Replacements in a minibinder against carbon monoxide dehydrogenase

The target is a Nocardioidaceae protein listed as carbon monoxide dehydrogenase, possibly a single domain of it.

Target sequence: MRFQGERQVQAPATRVWAALHDRDVLREIITGCEDMRPLTGGVYAATLAARVGPMADSYRGTFSITDVRDGSDLRVRVEAKGRCGRLSVDLRVRLLDTPGHCSTTLRYDAEATVGGLVSRLGRAALTVAGGHFTGCFFRDLDRALRHEVSVGTPSLAV

Starting minibinder: MRELLKEYLNEVTGQKAEFFKEDGKYYVTIYESNGKPHTFPIKKEDFEEYAEELAFILFFLFQ

The binder lays one helix across the target. Its Ile57, Leu58, Leu61 and Phe62, joined by Phe40 from a strand, meet the target's helical surface between Leu117 and His132. Binder Phe56, Phe59 and Phe60 face the target stretch from Ala50 to Tyr59, and binder Asp46 forms a salt bridge with target Arg120. All structures and effects here come from computation, not experiment. Each mutant is compared with the parent sequence, the best design up to that point.

Mutant 1. Lysine in place of binder Phe62 is predicted to bind worse. The ring lay against target Val128, Ala129 and His132, and the mutant cannot be placed with confidence. A charged chain probably suits this largely nonpolar patch poorly.

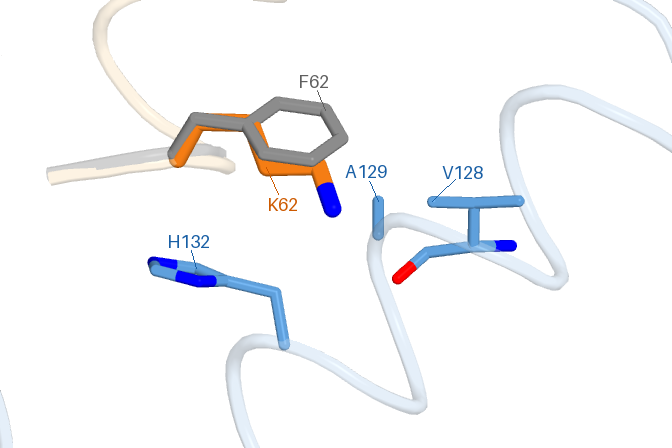
Lysine in place of Phe62, overlaid on the parent's pose near target Val128, Ala129 and His132, with the old side chain gray, the new one orange and target residues blue. The close-ups each come from a single predicted structure, whose polar contacts are dashed; a bond that most other predictions lack is treated as absent in the text.

Mutant 2. With glycine in place of binder Phe40, predicted binding is weaker. The ring covered target Ala124, Ala125 and Val128, whereas glycine keeps no lasting contact. These small nonpolar residues seem to need a large partner.

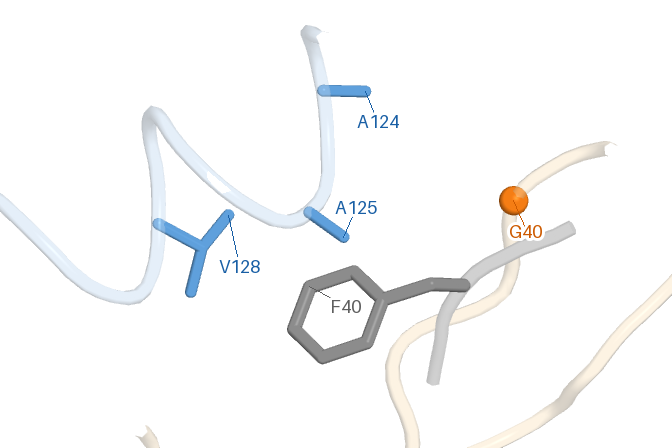
Glycine in place of Phe40, with target Ala124, Ala125 and Val128.

Mutant 3. Arginine in place of binder Phe56 is predicted to be beneficial. Phenylalanine touched target Ala50, Val52, Met55 and Asp57. Arginine keeps Met55 and hydrogen-bonds to the target backbone at Pro54 and Ala56, which may outweigh the like charge of target Arg83 nearby. Binder Tyr8 and Val12 also gain contacts with this loop, while Phe59 loses its own. This becomes the parent sequence.

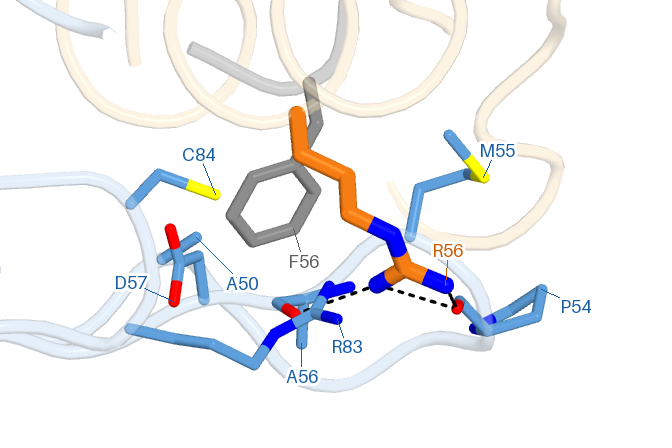
Arginine in place of Phe56, with target Pro54, Met55, Ala56, Asp57 and Arg83.

Mutant 4. Arginine in place of binder Glu52 is predicted to be neutral. Both side chains only graze target Met55, which may be why reversing the charge matters little. Binder Arg56 loses its hydrogen bond to target Pro54 at no evident cost.

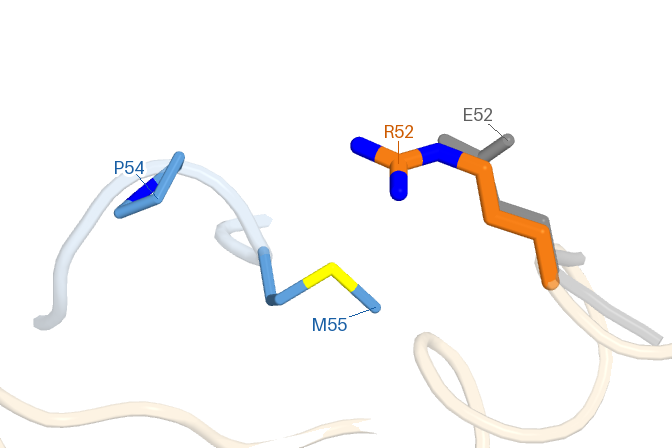
Arginine in place of Glu52, with target Pro54 and Met55.

Mutant 5. Tyrosine in place of binder Leu58 is predicted to bind better. Leucine reached only target Leu121, while the ring extends to Ala125 as well. Broader coverage of the helix probably helps, even though binder Leu54 loses touch with target Leu121. Tyr58 is carried forward.

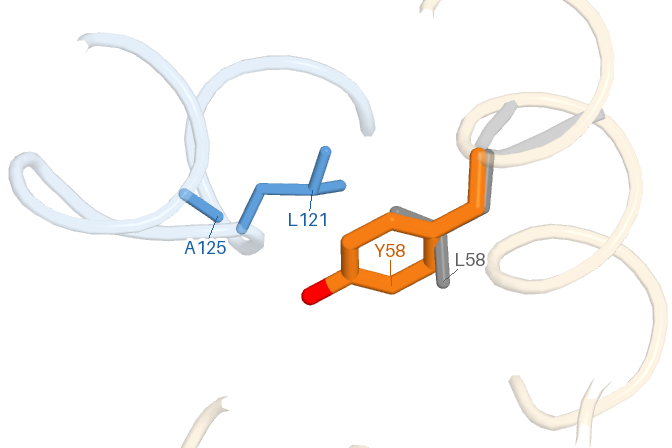
Tyrosine in place of Leu58, with target Leu121 and Ala125.

Mutant 6. Leucine in place of binder Ile57 is predicted to be deleterious. Isoleucine fitted against target Cys84, Leu117, Val118 and Leu121; leucine retains only Val118 and Leu121, though binder Leu54 picks up target Leu117. Since the two are isomers, shape appears to matter here.

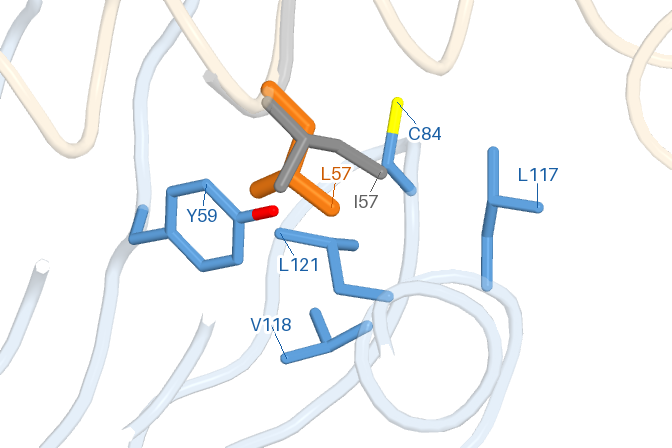
Leucine in place of Ile57, with target Cys84, Leu117, Val118 and Leu121.

Mutant 7. With isoleucine in place of binder Leu9 and tyrosine in place of Ile57, predicted binding is far weaker. No reliable pose emerges. Leu9 only brushed target Pro54 and Met55, whereas Ile57 sat among nonpolar residues, so crowding by tyrosine is plausible, although the pair does not isolate it.

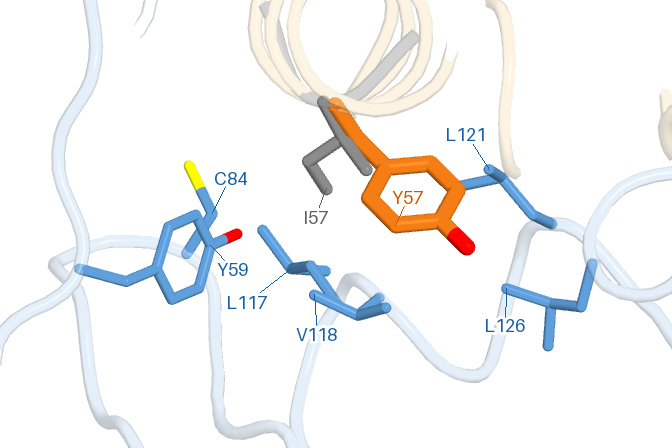
Tyrosine in place of Ile57, overlaid on the parent's pose near target Cys84, Leu117, Val118 and Leu121.

Mutant 8. Valine in place of binder Ala17, together with asparagine in place of Glu52, is predicted to bind better. Position 17 has no stable target contact before or after, and position 52 still just skims target Met55, so their own contacts do not explain the gain. Elsewhere, binder Asn10 leaves target Met55 to meet Val52 and hydrogen-bond to the Arg51 backbone, and binder Phe59 takes over from Val12 against target Val52. Both replacements enter the parent sequence.

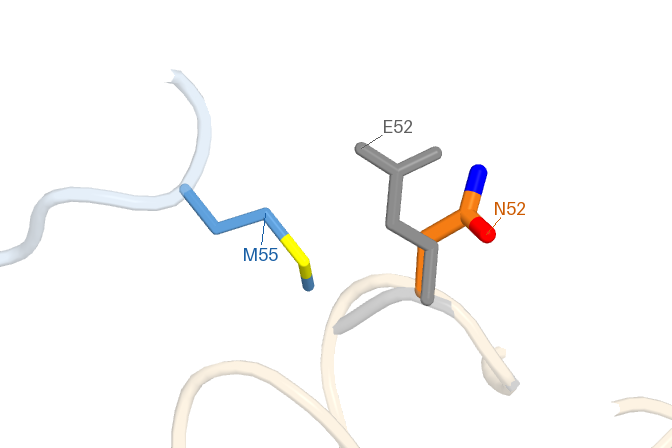
Asparagine in place of Glu52, with target Met55.

Mutant 9. Isoleucine in place of binder Leu9, now alone, is predicted to be neutral. Neither residue holds a contact with the target. This points to Tyr57 as the likely trouble in mutant 7, although the parent has since changed.

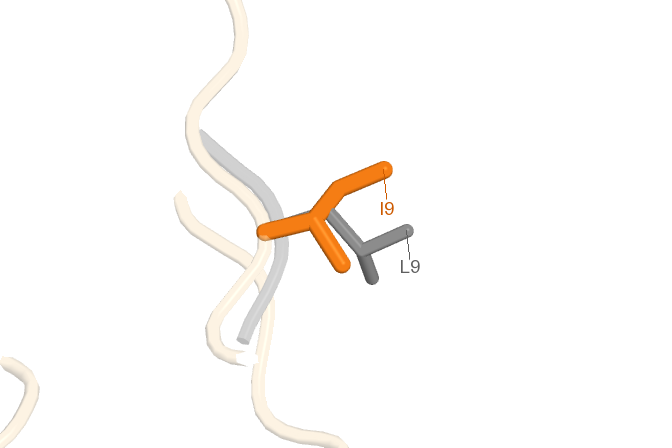
Isoleucine in place of Leu9, with no target residue near enough to draw.

Mutant 10. Lysine in place of binder Ser33 leaves predicted binding about the same. This loop position stays clear of the target, so the added charge presumably finds no partner there.

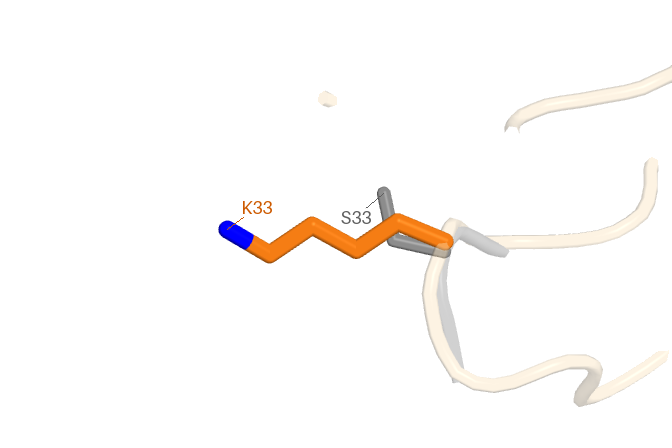
Lysine in place of Ser33, with no target residue in range.

Mutant 11. Valine in place of binder Tyr8 and methionine in place of Thr13 are together predicted to be neutral. Position 8 gives up target Met55, while position 13 stays against target Arg51. Binder Val12 also reaches that arginine, and binder Arg56 gains a salt bridge to target Asp57, so gains and losses may cancel.

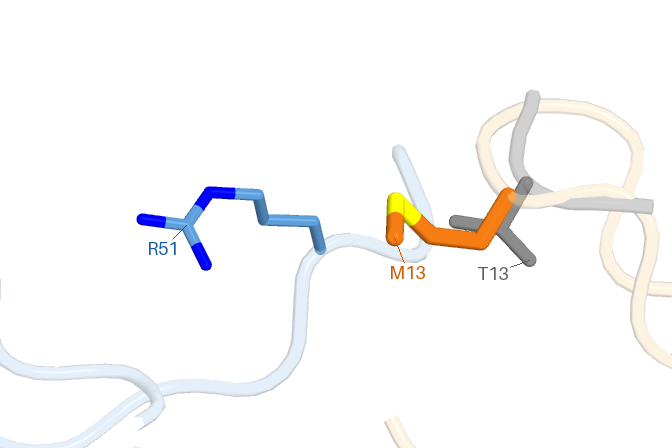
Methionine in place of Thr13, with target Arg51.

Mutant 12. Glutamate in place of binder Asn52, a reversion, is predicted to bind about equally well. Contact with target Met55 remains marginal, and binder Val12 returns to target Val52. The gain in mutant 8 therefore seems to owe more to Val17, perhaps through the binder's own packing.

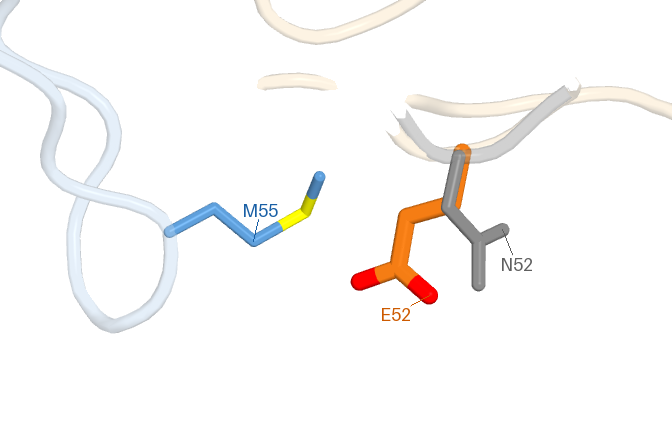
Glutamate in place of Asn52, with target Met55.

Mutant 13. Isoleucine in place of binder Glu32 is predicted to be neutral. In the parent, glutamate hardly reaches target His132, whereas isoleucine rests against it. Binder Val12 gains target Arg51, and binder Arg56 gains target Val52 and the Asp57 salt bridge. The contacts do not reveal why these additions bring no benefit.

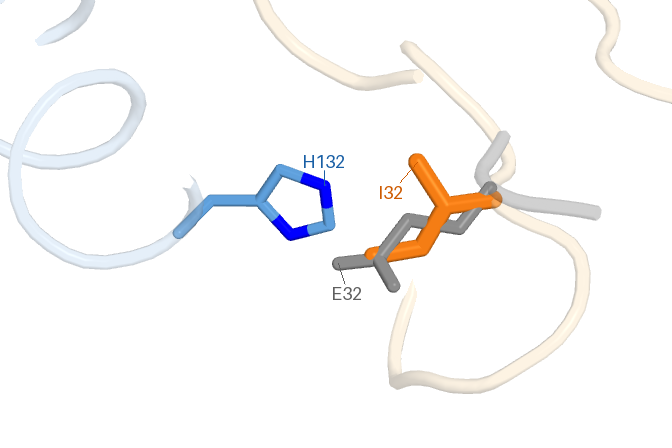
Isoleucine in place of Glu32, with target His132.

Mutant 14. Serine in place of binder Asp46, with threonine in place of Phe62, is predicted to bind far worse. The mutant has no dependable pose. It removes both the charge paired with target Arg120 and the ring on target Val128, Ala129 and His132, and their shares in the loss cannot be separated.

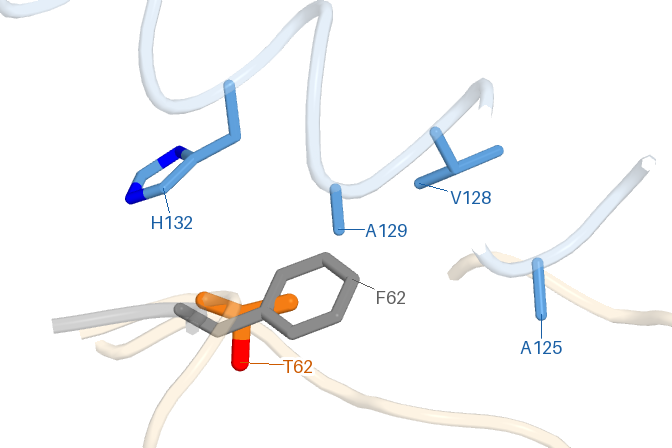
Threonine in place of Phe62, with target Val128, Ala129 and His132.

Mutant 15. With glutamine in place of binder Arg56 and leucine in place of Tyr58, predicted binding is much weaker. Arginine's hydrogen bonds, in this parent to the backbone of target Met55 and Ala56, give way to glancing contact, and leucine falls short of target Ala125. Among other shifts, binder Asn10 loses target Arg51 and Val52, and binder Ile57 loses target Leu121. Both replacements may contribute.

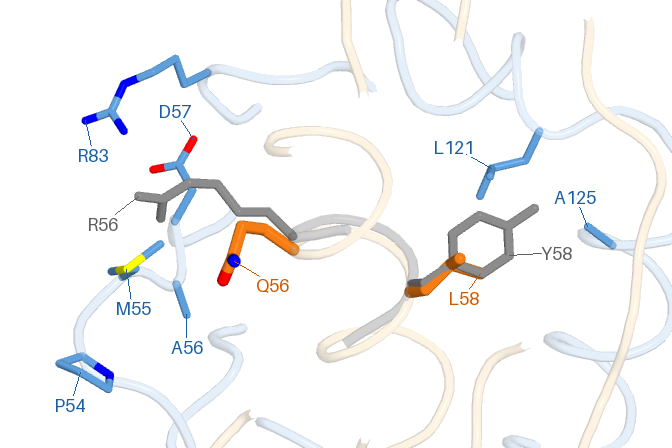
Glutamine in place of Arg56 and leucine in place of Tyr58, with target Met55, Ala56, Leu121 and Ala125.

Mutant 16. Tyrosine in place of binder Leu61 is predicted to be strongly deleterious. Leucine sat against target Ala129, and the mutant's position on the target is uncertain. The ring may be too large, or its hydroxyl too polar, for this spot.

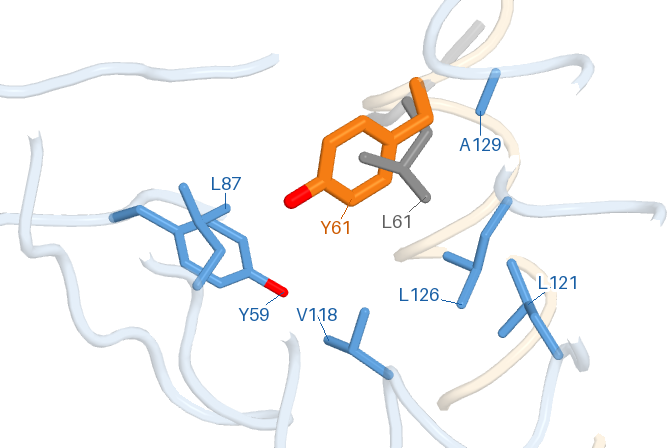
Tyrosine in place of Leu61, overlaid on the parent's pose near target Tyr59, Leu121, Leu126 and Ala129.

Mutant 17. Asparagine in place of binder Val12, plus leucine in place of Phe62, is predicted to bind far worse. Position 12 stays at the fringe, near target Gly53, and binder Asn10 loses its hydrogen bond to target Arg51. Leucine keeps the contact and backbone hydrogen bond with target His132 but loses Val128 and Ala129. The ring's coverage is probably missed, though Asn12 may share responsibility.

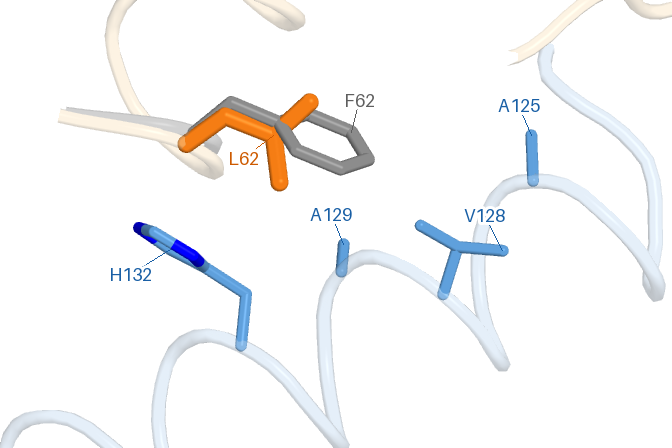
Leucine in place of Phe62, with target Val128, Ala129 and His132.

Mutant 18. For lysine in place of binder Leu61, predicted binding is far weaker. No trustworthy pose replaces the leucine's fit against target Ala129. Taken with mutant 16, this suggests a site that needs a compact, nonpolar side chain.

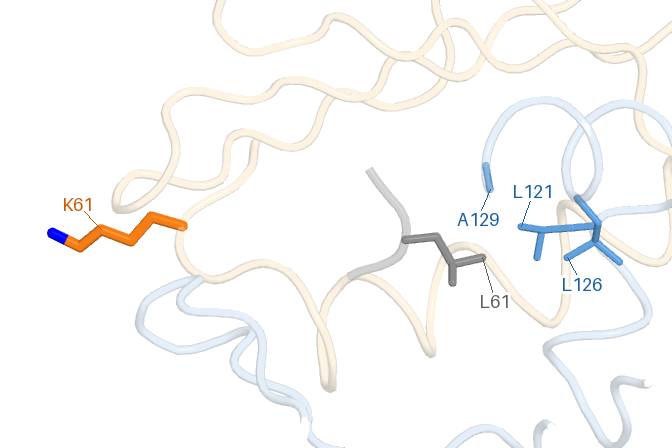
Lysine in place of Leu61, overlaid on the parent's pose near target Leu121, Leu126 and Ala129.

The best design is mutant 8, which carries Val17, Asn52, Arg56 and Tyr58. It is predicted to bind far better than the starting design, and its modelled interface is confident.

Final sequence: MRELLKEYLNEVTGQKVEFFKEDGKYYVTIYESNGKPHTFPIKKEDFEEYANELARIYFFLFQ

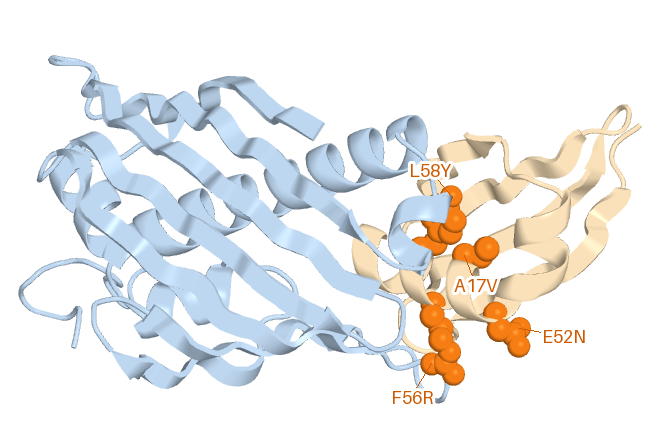
The final complex, with the target pale blue, the binder pale orange and side chains that differ from the start as orange spheres.

The predictions favor close nonpolar coverage of the target from Leu117 to His132. On the binder, that means aromatic rings at 40, 58 and 62, isoleucine at 57 and leucine at 61. Against the target loop around Met55, they favor arginine at binder position 56, apparently for its hydrogen bonds to the backbone. Binder Asp46 keeps its salt bridge to target Arg120, and binder Phe60 lies on target Leu48, Ala49, Ala50 and Tyr59, though neither is tested alone. Val17 seems to help indirectly, while binder positions 9, 32, 33 and 52 tolerate the replacements tried. The predictions argue against lysine at 61 or 62, tyrosine at 61 and probably 57, leucine at 57, and stripping the ring from 40 or 62.